# An antibody Fv against bacterial endoribonuclease L-PSP

A glutamate projecting from a helix distinguished this site on bacterial endoribonuclease L-PSP. Both chains of the starting antibody Fv met it, one by packing and the other through a salt bridge.

Target sequence: MSRDQERVQRIHSGGPWETEVGYSRAIRVGDRVLVSGTTAARGDDEPIPADAGQQARMAIETIATALEQAGAQLADVVRVRLFVVDLPVNGEAVLAAHGDTLGAVRPVISTLGVAALVDPRLKVEIEVEAIAGSGDVYEG

Starting Fv: VH: EVQLQESGPSLVKPSQTLSLTCSVTGDSITARIWNWIRKFPGNKLEYMGYILLTEKIYYNPSLKSRISITRDTSKNQYYLQLNSVTTEDTATYYCARQSSRYGLAYWGQGTTLTVSS VL: DVLMTQTPLSLPVSLGDQASISCRSSQSLDDPDGYSDLEWYLQKPGQSPKLLIYKISNRFSGVPDRFSGSGSGTDFTLKISRVEAEDLGVYYCFQYNPNSRTFGAGTKLELK

Structure prediction before any mutation:
């Protein structure tokens, strides 16, 4: 039956590397939504703040937009991975940004120190998985 | 349980700015999509726009030169501002929360705003 | 922008009648980039709009089984198999996709 075959939807953010590298901002398969690793980078001429907490908030903003385009919301996030450069220095600020945005959602979370990200100014990269509708309490 | 309540003036003069508040209880505004909709006399509904956590905003293109939607997470409120109003902006204004599975399942009671001299 | 054309605009009925309301979109809702949805709402006098149907054909919690939705592409229908007094009011279709969110003009279901 065709409804048993899950439709795949790809979300694009218009970044130049999506075509050249071959990746999507997000992909939705049925109710599952995966968002690519996301940073505070917004474009060549856009500043990247030095503060890791602010970088995390900017990344989560981009994730929220991708989720909306995929028919989901931050409230549907079930898994978060935080990749943090210099975790002892930057970890508290990144965790605070997560707590302020996704804390009420209570996803499963991994916080990992990494040696570097693709741009030396970046201190955090965040990836999420959501299940559309998982955040809808007592609605049906 | 989630509840939404609109508040603001019931009368605004032409050329002024209307400003409305939606107060949310039973849910945090940080993780959801928050909407403004209005109903004109004659029962036409118009989708106005939304705000995400992060001030990422969608506006109905017909309104984008005049509309602003903002939020205050510490008060758990979000706001509608519509500039340069005319009598054609007289309507009942609703705030609503979008569910990812079910659409607009939660609405405020609505507040009627009249634009008149 | 996606226009939603709703017919009829007024639908007089007797209690117990079957009612049918049509909604037609200016673009197909089957094949947008990203996620899209088609929903039906009822607004009774003195109340806020209430969700009836989501994802074309699924009844929201508490909606009686006399309501059914169907359609695909550009053509969508809401049916009420046996109209009851509590069903009177204005019905709206609503579509959204990443680039557009629009209501139909409404159909007033009223007694003859």
């Amino acid at each position: 039956m065709s409804r048993d075959q899950e439709r795949v939807q790809r979300i694009h953010s218009g970044g130049p590397w999506e075509t050249e590298v071959g990746y999507s901002r997000a992909i939705r398969v049925g109710d599952r939504v995966l968002v690519s690793g996301t940073t505070a980078a917004r474009g060549d001429d856009e500043p990247i703040p030095a503060d890791a907490g602010q970088q995390a908030r900017m990344a989560i903003e981009t994730i929220a937009t991708a989720l909306e385009q995929a028919g989901a919301q931050l409230a549907d996030v079930v898994r978060v991975r935080l990749f943090v450069v210099d975790l002892p220095v930057n970890g508290e600020a990144v965790l605070a940004a997560h707590g302020d945005t996704l804390g009420a959602v209570r996803p499963v979370i991994s916080t990992l120190g990494v040696a570097a990200l693709v741009d030396p100014r970046l201190k955090v990269e965040i990836e999420v998985e959501a299940i559309a509708g998982s955040g809808d309490v007592y609605e049906g | 349980e989630v509840q939404l309540q609109e508040s603001g003036p019931s009368l605004v003069k032409p050329s002024q700015t209307l400003s409305l508040t939606c107060s949310v209880t039973g849910d945090s505004i940080t993780a959801r999509i928050w909407n403004w909709i209005r109903k004109f006399p004659g029962n036409k509904l118009e989708y106005m726009g939304y705000i995400l956590l992060t001030e990422k905003i969608y506006y109905n293109p017909s309104l984008k030169s005049r509309i602003s939607i903002t939020r205050d997470t510490s008060k758990n409120q979000y706001y509608l501002q519509l500039n340069s109003v005319t009598t054609e902006d007289t309507a009942t204004y609703y705030c609503a929360r979008q569910s990812s599975r079910y659409g607009l399942a939660y609405w405020g009671q609505g507040t009627t705003l009249t634009v008149s001299s | 922008d996606v226009l939603m054309t709703q017919t009829p605009l007024s639908l007089p009925v007797s209690l117990g009648d079957q009612a049918s309301i049509s909604c037609r979109s200016s673009q197909s809702l089957d094949d947008p980039d990203g996620y899209s949805d088609l929903e039906w709402y009822l607004q009774k006098p003195g109340q806020s709009p209430k969700l009836l149907i989501y994802k074309i054909s699924n009844r929201f919690s508490g909606v009686p089984d006399r309501f059914s939705g169907s359609g695909s592409g550009t053509d969508f229908t809401l049916k009420i198999s046996r109209v009851e007094a509590e069903d009177l009011g204005v019905y709206y279709c609503f579509q959204y996709n990443p680039n557009s969110r629009t209501f139909g003009a409404g159909t007033k279901l009223e007694l003859k």

The prefixes H: and L: mark the binder's heavy and light chains, and target residues carry none. Numbering is sequential along each chain and follows no antibody scheme. All structures and binding changes were predicted by computation, not observed.

The glutamate was Glu68, and its partners were H:Ile33 and L:Arg101. Nearby, H:Ala31 lay against Leu74 and Ala75, H:Ser100 hydrogen-bonded to Asp76, and L:Tyr35 rested on Arg28, Ala70 and Gly71. Each mutant was made from, and compared with, the best design so far, called the reference.

## 1. H:Ile33Lys and H:Thr54Ser

In the model, H:Ile33Lys with H:Thr54Ser seemed strongly unfavorable to binding. In CDR-H1, the lysine formed a salt bridge with Glu68 but gave up the isoleucine's packing and backbone hydrogen bond with Gln73. L:Arg101 lost its own bridge to Glu68, so one ion pair may simply have displaced another. H:Ser54 made no lasting contact, and neither substitution was tested alone.

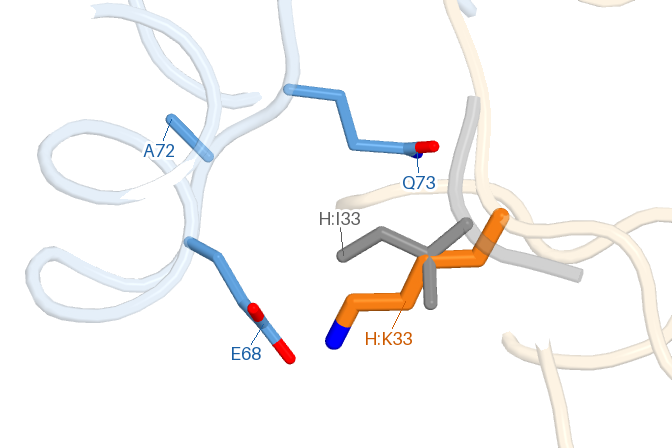
H:Ile33Lys, with the old side chain in gray, the new one in orange, and target residues Glu68, Ala72 and Gln73 in blue. Dashes in these pictures mark polar contacts in a single prediction; only those that persist from model to model count as bonds in the text.

## 2. L:Pro98Tyr

Predicted affinity following L:Pro98Tyr turned out much lower. The CDR-L3 proline had packed against Gln69, whereas the mutant could not be placed reliably on the target, leaving no contacts to explain the loss.

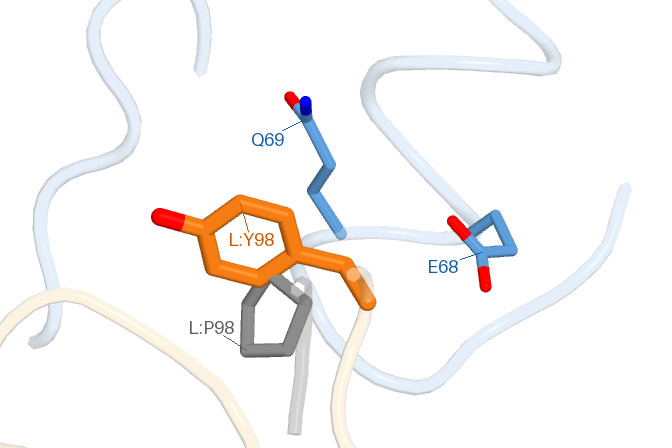
L:Pro98Tyr beside Glu68 and Gln69.

## 3. H:Thr54Lys

H:Thr54Lys left the binder's modelled hold looser than that of the reference. The CDR-H2 threonine had grazed Glu61, yet the oppositely charged lysine found no stable partner. H:Leu52 also left Ala64, and L:Tyr35 lost its backbone hydrogen bond with Gln69, suggesting an indirect cost.

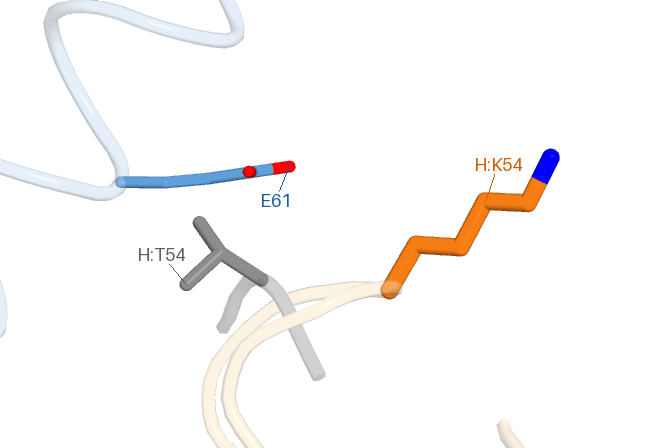
H:Thr54Lys near Glu61.

## 4. L:Pro32Ser and L:Pro98Tyr

With L:Pro32Ser and L:Pro98Tyr, the predicted hold was essentially unchanged, and the reference stood. The tyrosine covered Glu68 as well as Gln69, while the CDR-L1 serine lost the proline's faint contact with Arg7. The serine apparently offset the penalty of the tyrosine alone, perhaps by making the neighboring loop more pliable.

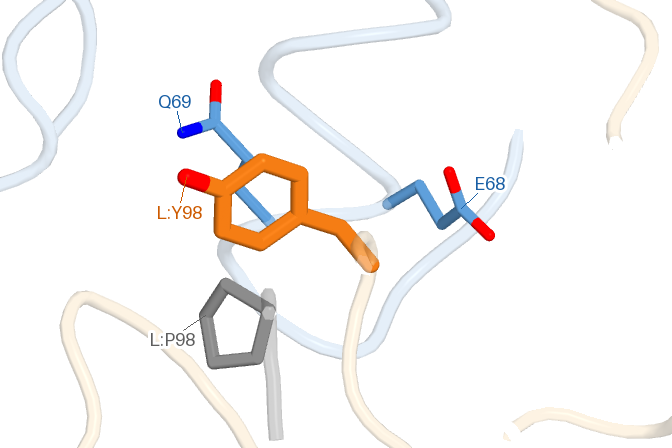
L:Pro98Tyr with target residues Glu68 and Gln69.

## 5. H:Tyr50Arg and H:Tyr102Arg

Placed in the reference, H:Tyr50Arg and H:Tyr102Arg appeared highly unfavorable to computed binding. H:Arg50 turned a marginal contact with Glu68 into a salt bridge. In CDR-H3, H:Arg102 reached Gly71 and the Gln69 backbone, abandoning the tyrosine's place on Asp136. L:Tyr35 lost its contacts with Arg28 and Gln69, and H:Arg101 its hydrogen bond to Asp136. The new interactions may not have repaid those they disturbed.

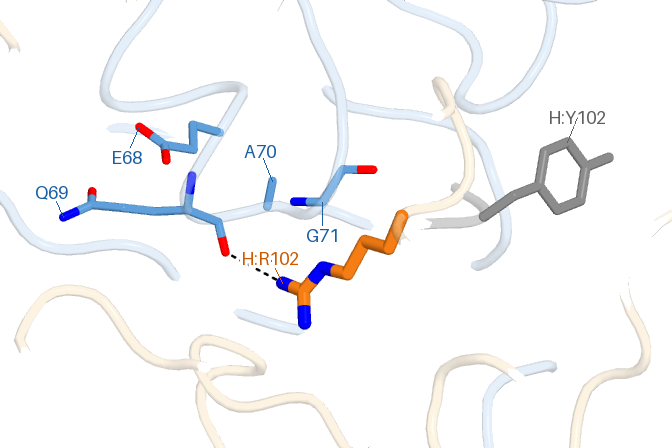
H:Tyr102Arg near Glu68 through Gly71, with the old binder laid onto the new pose.

## 6. H:Ser100Glu

Affinity after H:Ser100Glu was computed to be far lower. The serine had hydrogen-bonded to Asp76, and no dependable pose emerged for the mutant. A longer, negatively charged side chain was plausibly a poor neighbor for that aspartate.

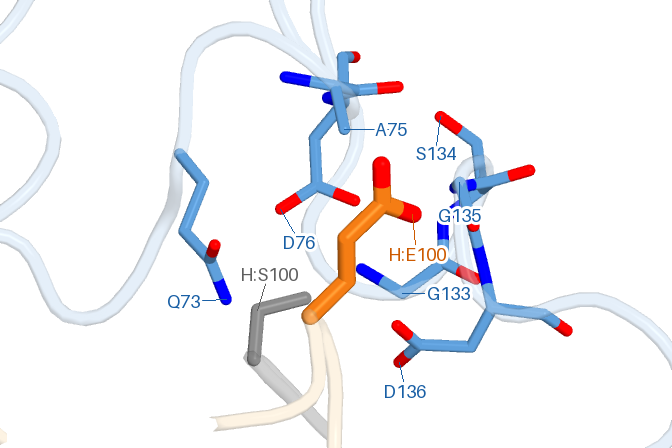
H:Ser100Glu laid onto the earlier design's pose, near Gln73, Asp76 and Asp136.

## 7. H:Thr54Glu and L:Gly34Val

H:Thr54Glu and L:Gly34Val left the predicted hold tighter, and this mutant became the reference. The contacts did not explain the gain. H:Glu54 had no steady partner, L:Val34 only brushed Gln9 and Gln69 where the glycine backbone had bonded to Gln9, and H:Leu52 came off Ala64.

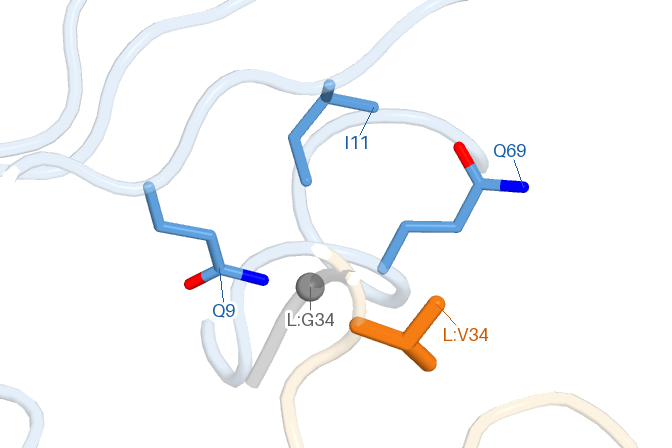
L:Gly34Val near Gln9, Ile11 and Gln69.

## 8. H:Arg101Ser

With H:Arg101Ser, the modelled hold stayed about the same, and the arginine was retained. The serine preserved the backbone hydrogen bond to Asp136 and added one from its hydroxyl, which may have balanced the lost packing against Gly133.

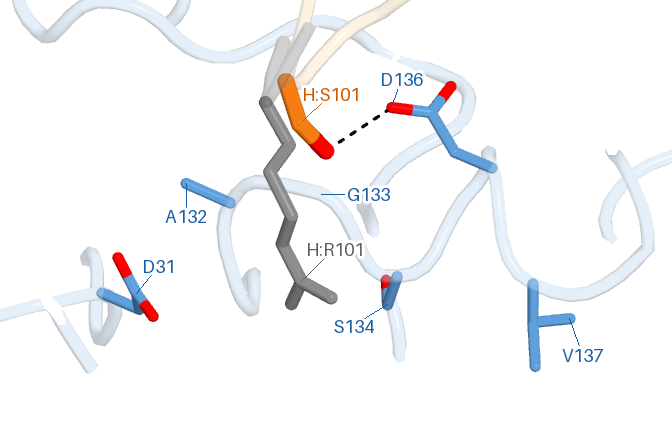
H:Arg101Ser near Asp31, Gly133 and Asp136.

## 9. H:Ile33Gln and H:Ser100Leu

H:Ile33Gln together with H:Ser100Leu seemed unfavorable to predicted binding. The glutamine scarcely reached Gln73, which lost its hydrogen bonds with the backbone at both this position and H:Gln98. The leucine packed against Ala72 and Gln73 and kept the backbone bond to Asp136, but had no hydroxyl to offer Asp76. Either loss could have contributed.

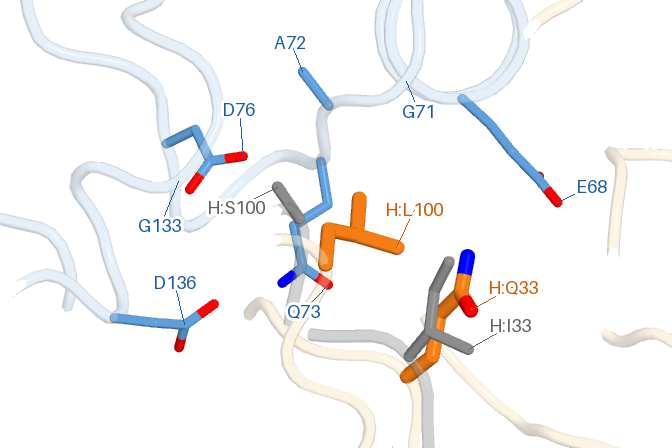
H:Ser100Leu and H:Ile33Gln around Glu68, Gln73, Asp76 and Asp136.

## 10. L:Val34Gly and L:Asn99Tyr

Computed affinity following L:Val34Gly and L:Asn99Tyr came out lower. The restored glycine did not recover its bond to Gln9, and the tyrosine, replacing an unengaged asparagine, merely skimmed Gln69. H:Arg32 gained a salt bridge with Glu139, while H:Gln98 lost its bond to Gln73. The result was compatible with a useful role for L:Val34, without isolating one.

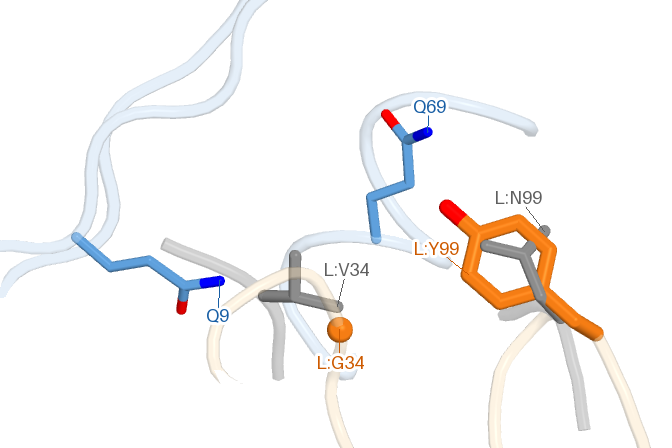
L:Val34Gly and L:Asn99Tyr near Gln9 and Gln69.

## 11. H:Ser100Arg and H:Tyr102Lys

H:Ser100Arg and H:Tyr102Lys left the expected hold far looser than the reference's. The serine had bonded to Asp76 and Asp136, and the tyrosine had lain against Asp136. Positive charges might have complemented those acids, but the mutant's placement was too uncertain to assign contacts.

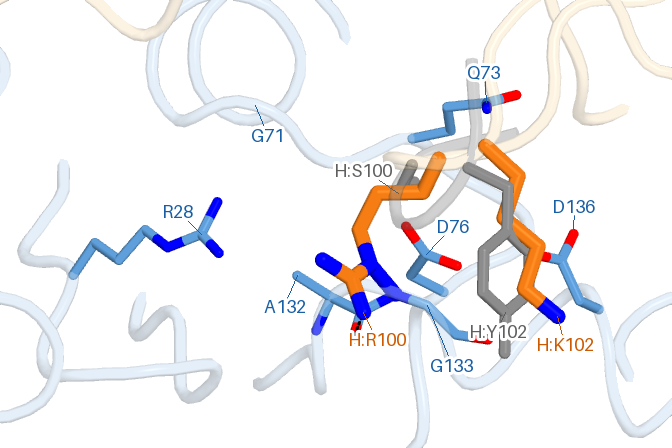
H:Ser100Arg and H:Tyr102Lys near Arg28, Asp76 and Asp136.

## 12. H:Ala31Lys

With H:Ala31Lys, the computed hold loosened greatly. The lysine kept the alanine's packing and backbone bond with Ala75 but exchanged Leu74 for Val105. Elsewhere, H:Ile33 and H:Leu52 gained packing, while H:Lys56 came close to the similarly charged Arg42. A methyl group probably suited this close approach of backbones better than a long, charged chain.

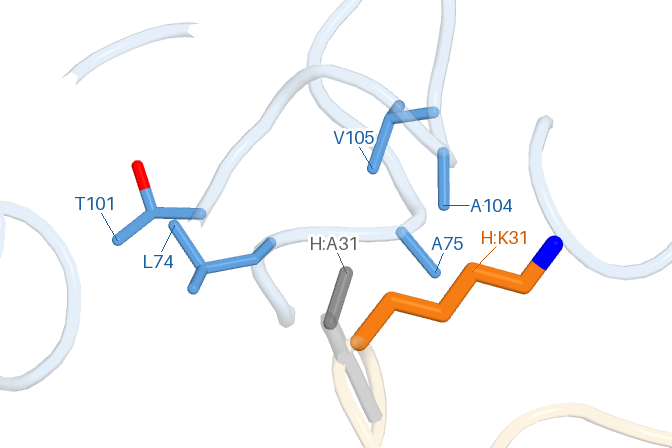
H:Ala31Lys beside Leu74, Ala75 and Val105.

## 13. H:Ile33Val and H:Ser100Gly

Modelled in the reference, H:Ile33Val and H:Ser100Gly appeared very unfavorable to binding. The valine preserved the isoleucine's contacts with Gln73. The glycine lost the bonds to Asp76 and Asp136, and neighboring H:Arg101 left Gly133 and Asp136 for a salt bridge with Asp31. This pattern pointed toward the missing serine, although the two effects were not separated.

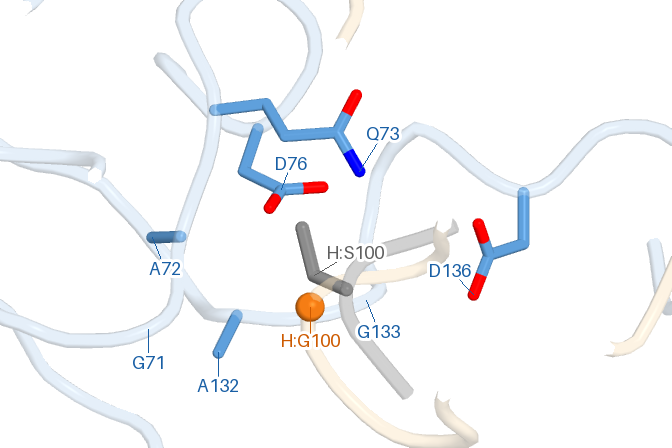
H:Ser100Gly among Gln73, Asp76, Gly133 and Asp136.

## 14. L:Pro32Ser and L:Pro98Tyr

Predicted affinity following L:Pro32Ser and L:Pro98Tyr turned out higher, and both entered the reference. The tyrosine again extended packing from Gln69 to Glu68, and the serine shed the proline's fleeting contacts with Arg7 and Gln9. The same pair had been neutral in mutant 4, so its benefit apparently depended on H:Thr54Glu, L:Gly34Val or both. The local contacts did not reveal why.

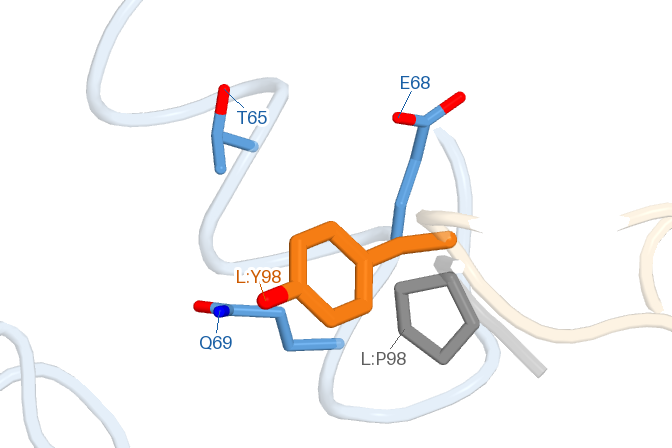
L:Pro98Tyr beside Thr65, Glu68 and Gln69.

## 15. L:Tyr35Asp and L:Ser61Ala

L:Tyr35Asp and L:Ser61Ala left the modelled hold much looser. The tyrosine had covered Ala70 and Gly71 and shared a backbone hydrogen bond with Gln69, whereas the aspartate only grazed Gly71. Neither L:Ser61 nor its replacement in CDR-L2 engaged the target, making removal of the aromatic ring the likelier, though unproven, cause.

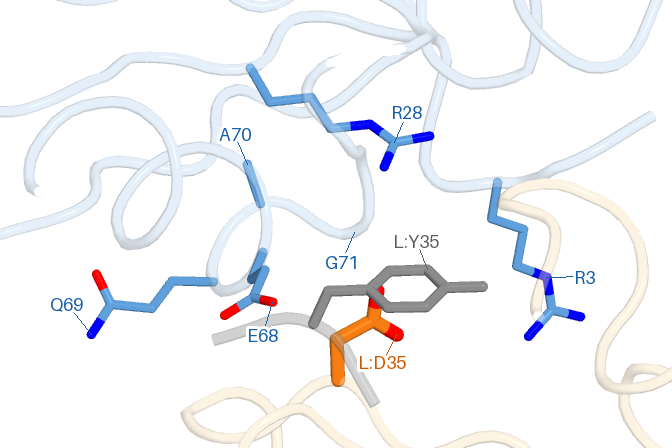
L:Tyr35Asp near Arg28, Gln69, Ala70 and Gly71.

## 16. H:Lys56Asn

With H:Lys56Asn, the predicted hold tightened, and the substitution was kept. The lysine had lain along Glu61 and Thr65, hydrogen-bonding to the latter. The asparagine bonded to Thr65, Glu68 and the Glu61 backbone, suggesting that a short amide, able to donate and accept, matched this helix face better.

H:Glu54 now formed a salt bridge with Arg57, H:Leu52 shifted from Leu74 to Glu68, and H:Ile33 regained its backbone bond to Gln73. H:Ser100 gave up packing against Gln73 and a bond to Gly133.

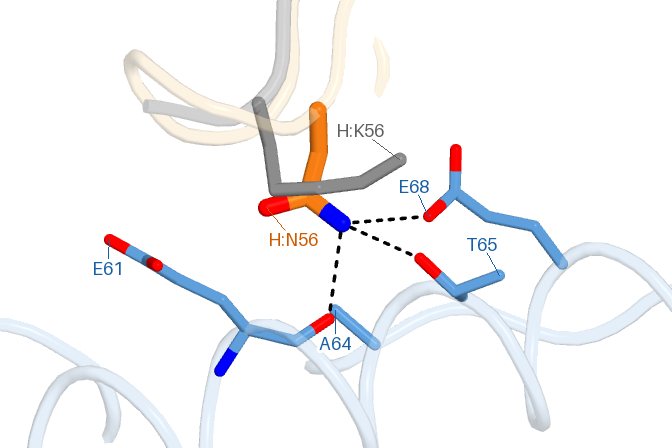
H:Lys56Asn beside Glu61, Ala64, Thr65 and Glu68.

## The resulting Fv and the preferences of the site

Mutant 16 was the best design, predicted to bind far better than the starting Fv. It carried H:Thr54Glu, H:Lys56Asn, L:Pro32Ser, L:Gly34Val and L:Pro98Tyr, and its interface was modelled with confidence.

Final Fv: VH: EVQLQESGPSLVKPSQTLSLTCSVTGDSITARIWNWIRKFPGNKLEYMGYILLEENIYYNPSLKSRISITRDTSKNQYYLQLNSVTTEDTATYYCARQSSRYGLAYWGQGTTLTVSS VL: DVLMTQTPLSLPVSLGDQASISCRSSQSLDDSDVYSDLEWYLQKPGQSPKLLIYKISNRFSGVPDRFSGSGSGTDFTLKISRVEAEDLGVYYCFQYNYNSRTFGAGTKLELK

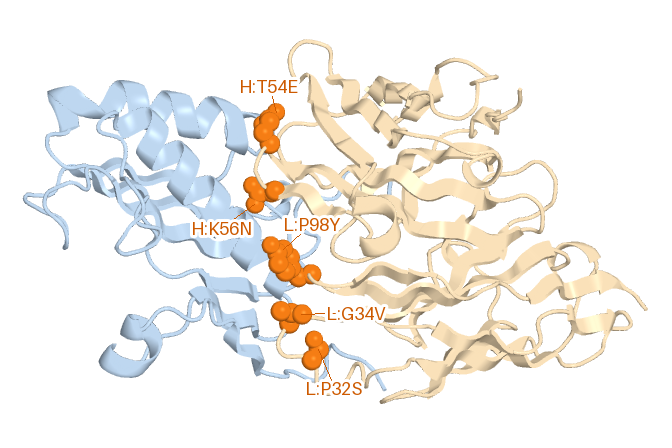
The whole final complex, with the target in pale blue, the binder in pale orange, and side chains that differ from the start as orange spheres.

Along the helix bearing Glu68, the predictions favored neutral hydrogen bonding and aromatic packing, supplied by H:Asn56, H:Tyr50 and L:Tyr98. The last was tolerated only alongside L:Ser32, and that pair helped only once acidic H:Glu54 and nonpolar L:Val34 were present. Those two ultimately met Arg57 and Gln69, respectively, but their contributions were never separated.

From Ala70 to Asp76, the predictions favored the original residues: small H:Ala31 against Leu74 and Ala75, branched H:Ile33 on Gln73, the compact hydroxyl of H:Ser100 at Asp76, and the ring of L:Tyr35 over Ala70 and Gly71. They argued against replacing H:Ser100 and against introducing lysine or arginine at the positions tried. Every such mutant had weaker computed binding, even when it formed a new salt bridge.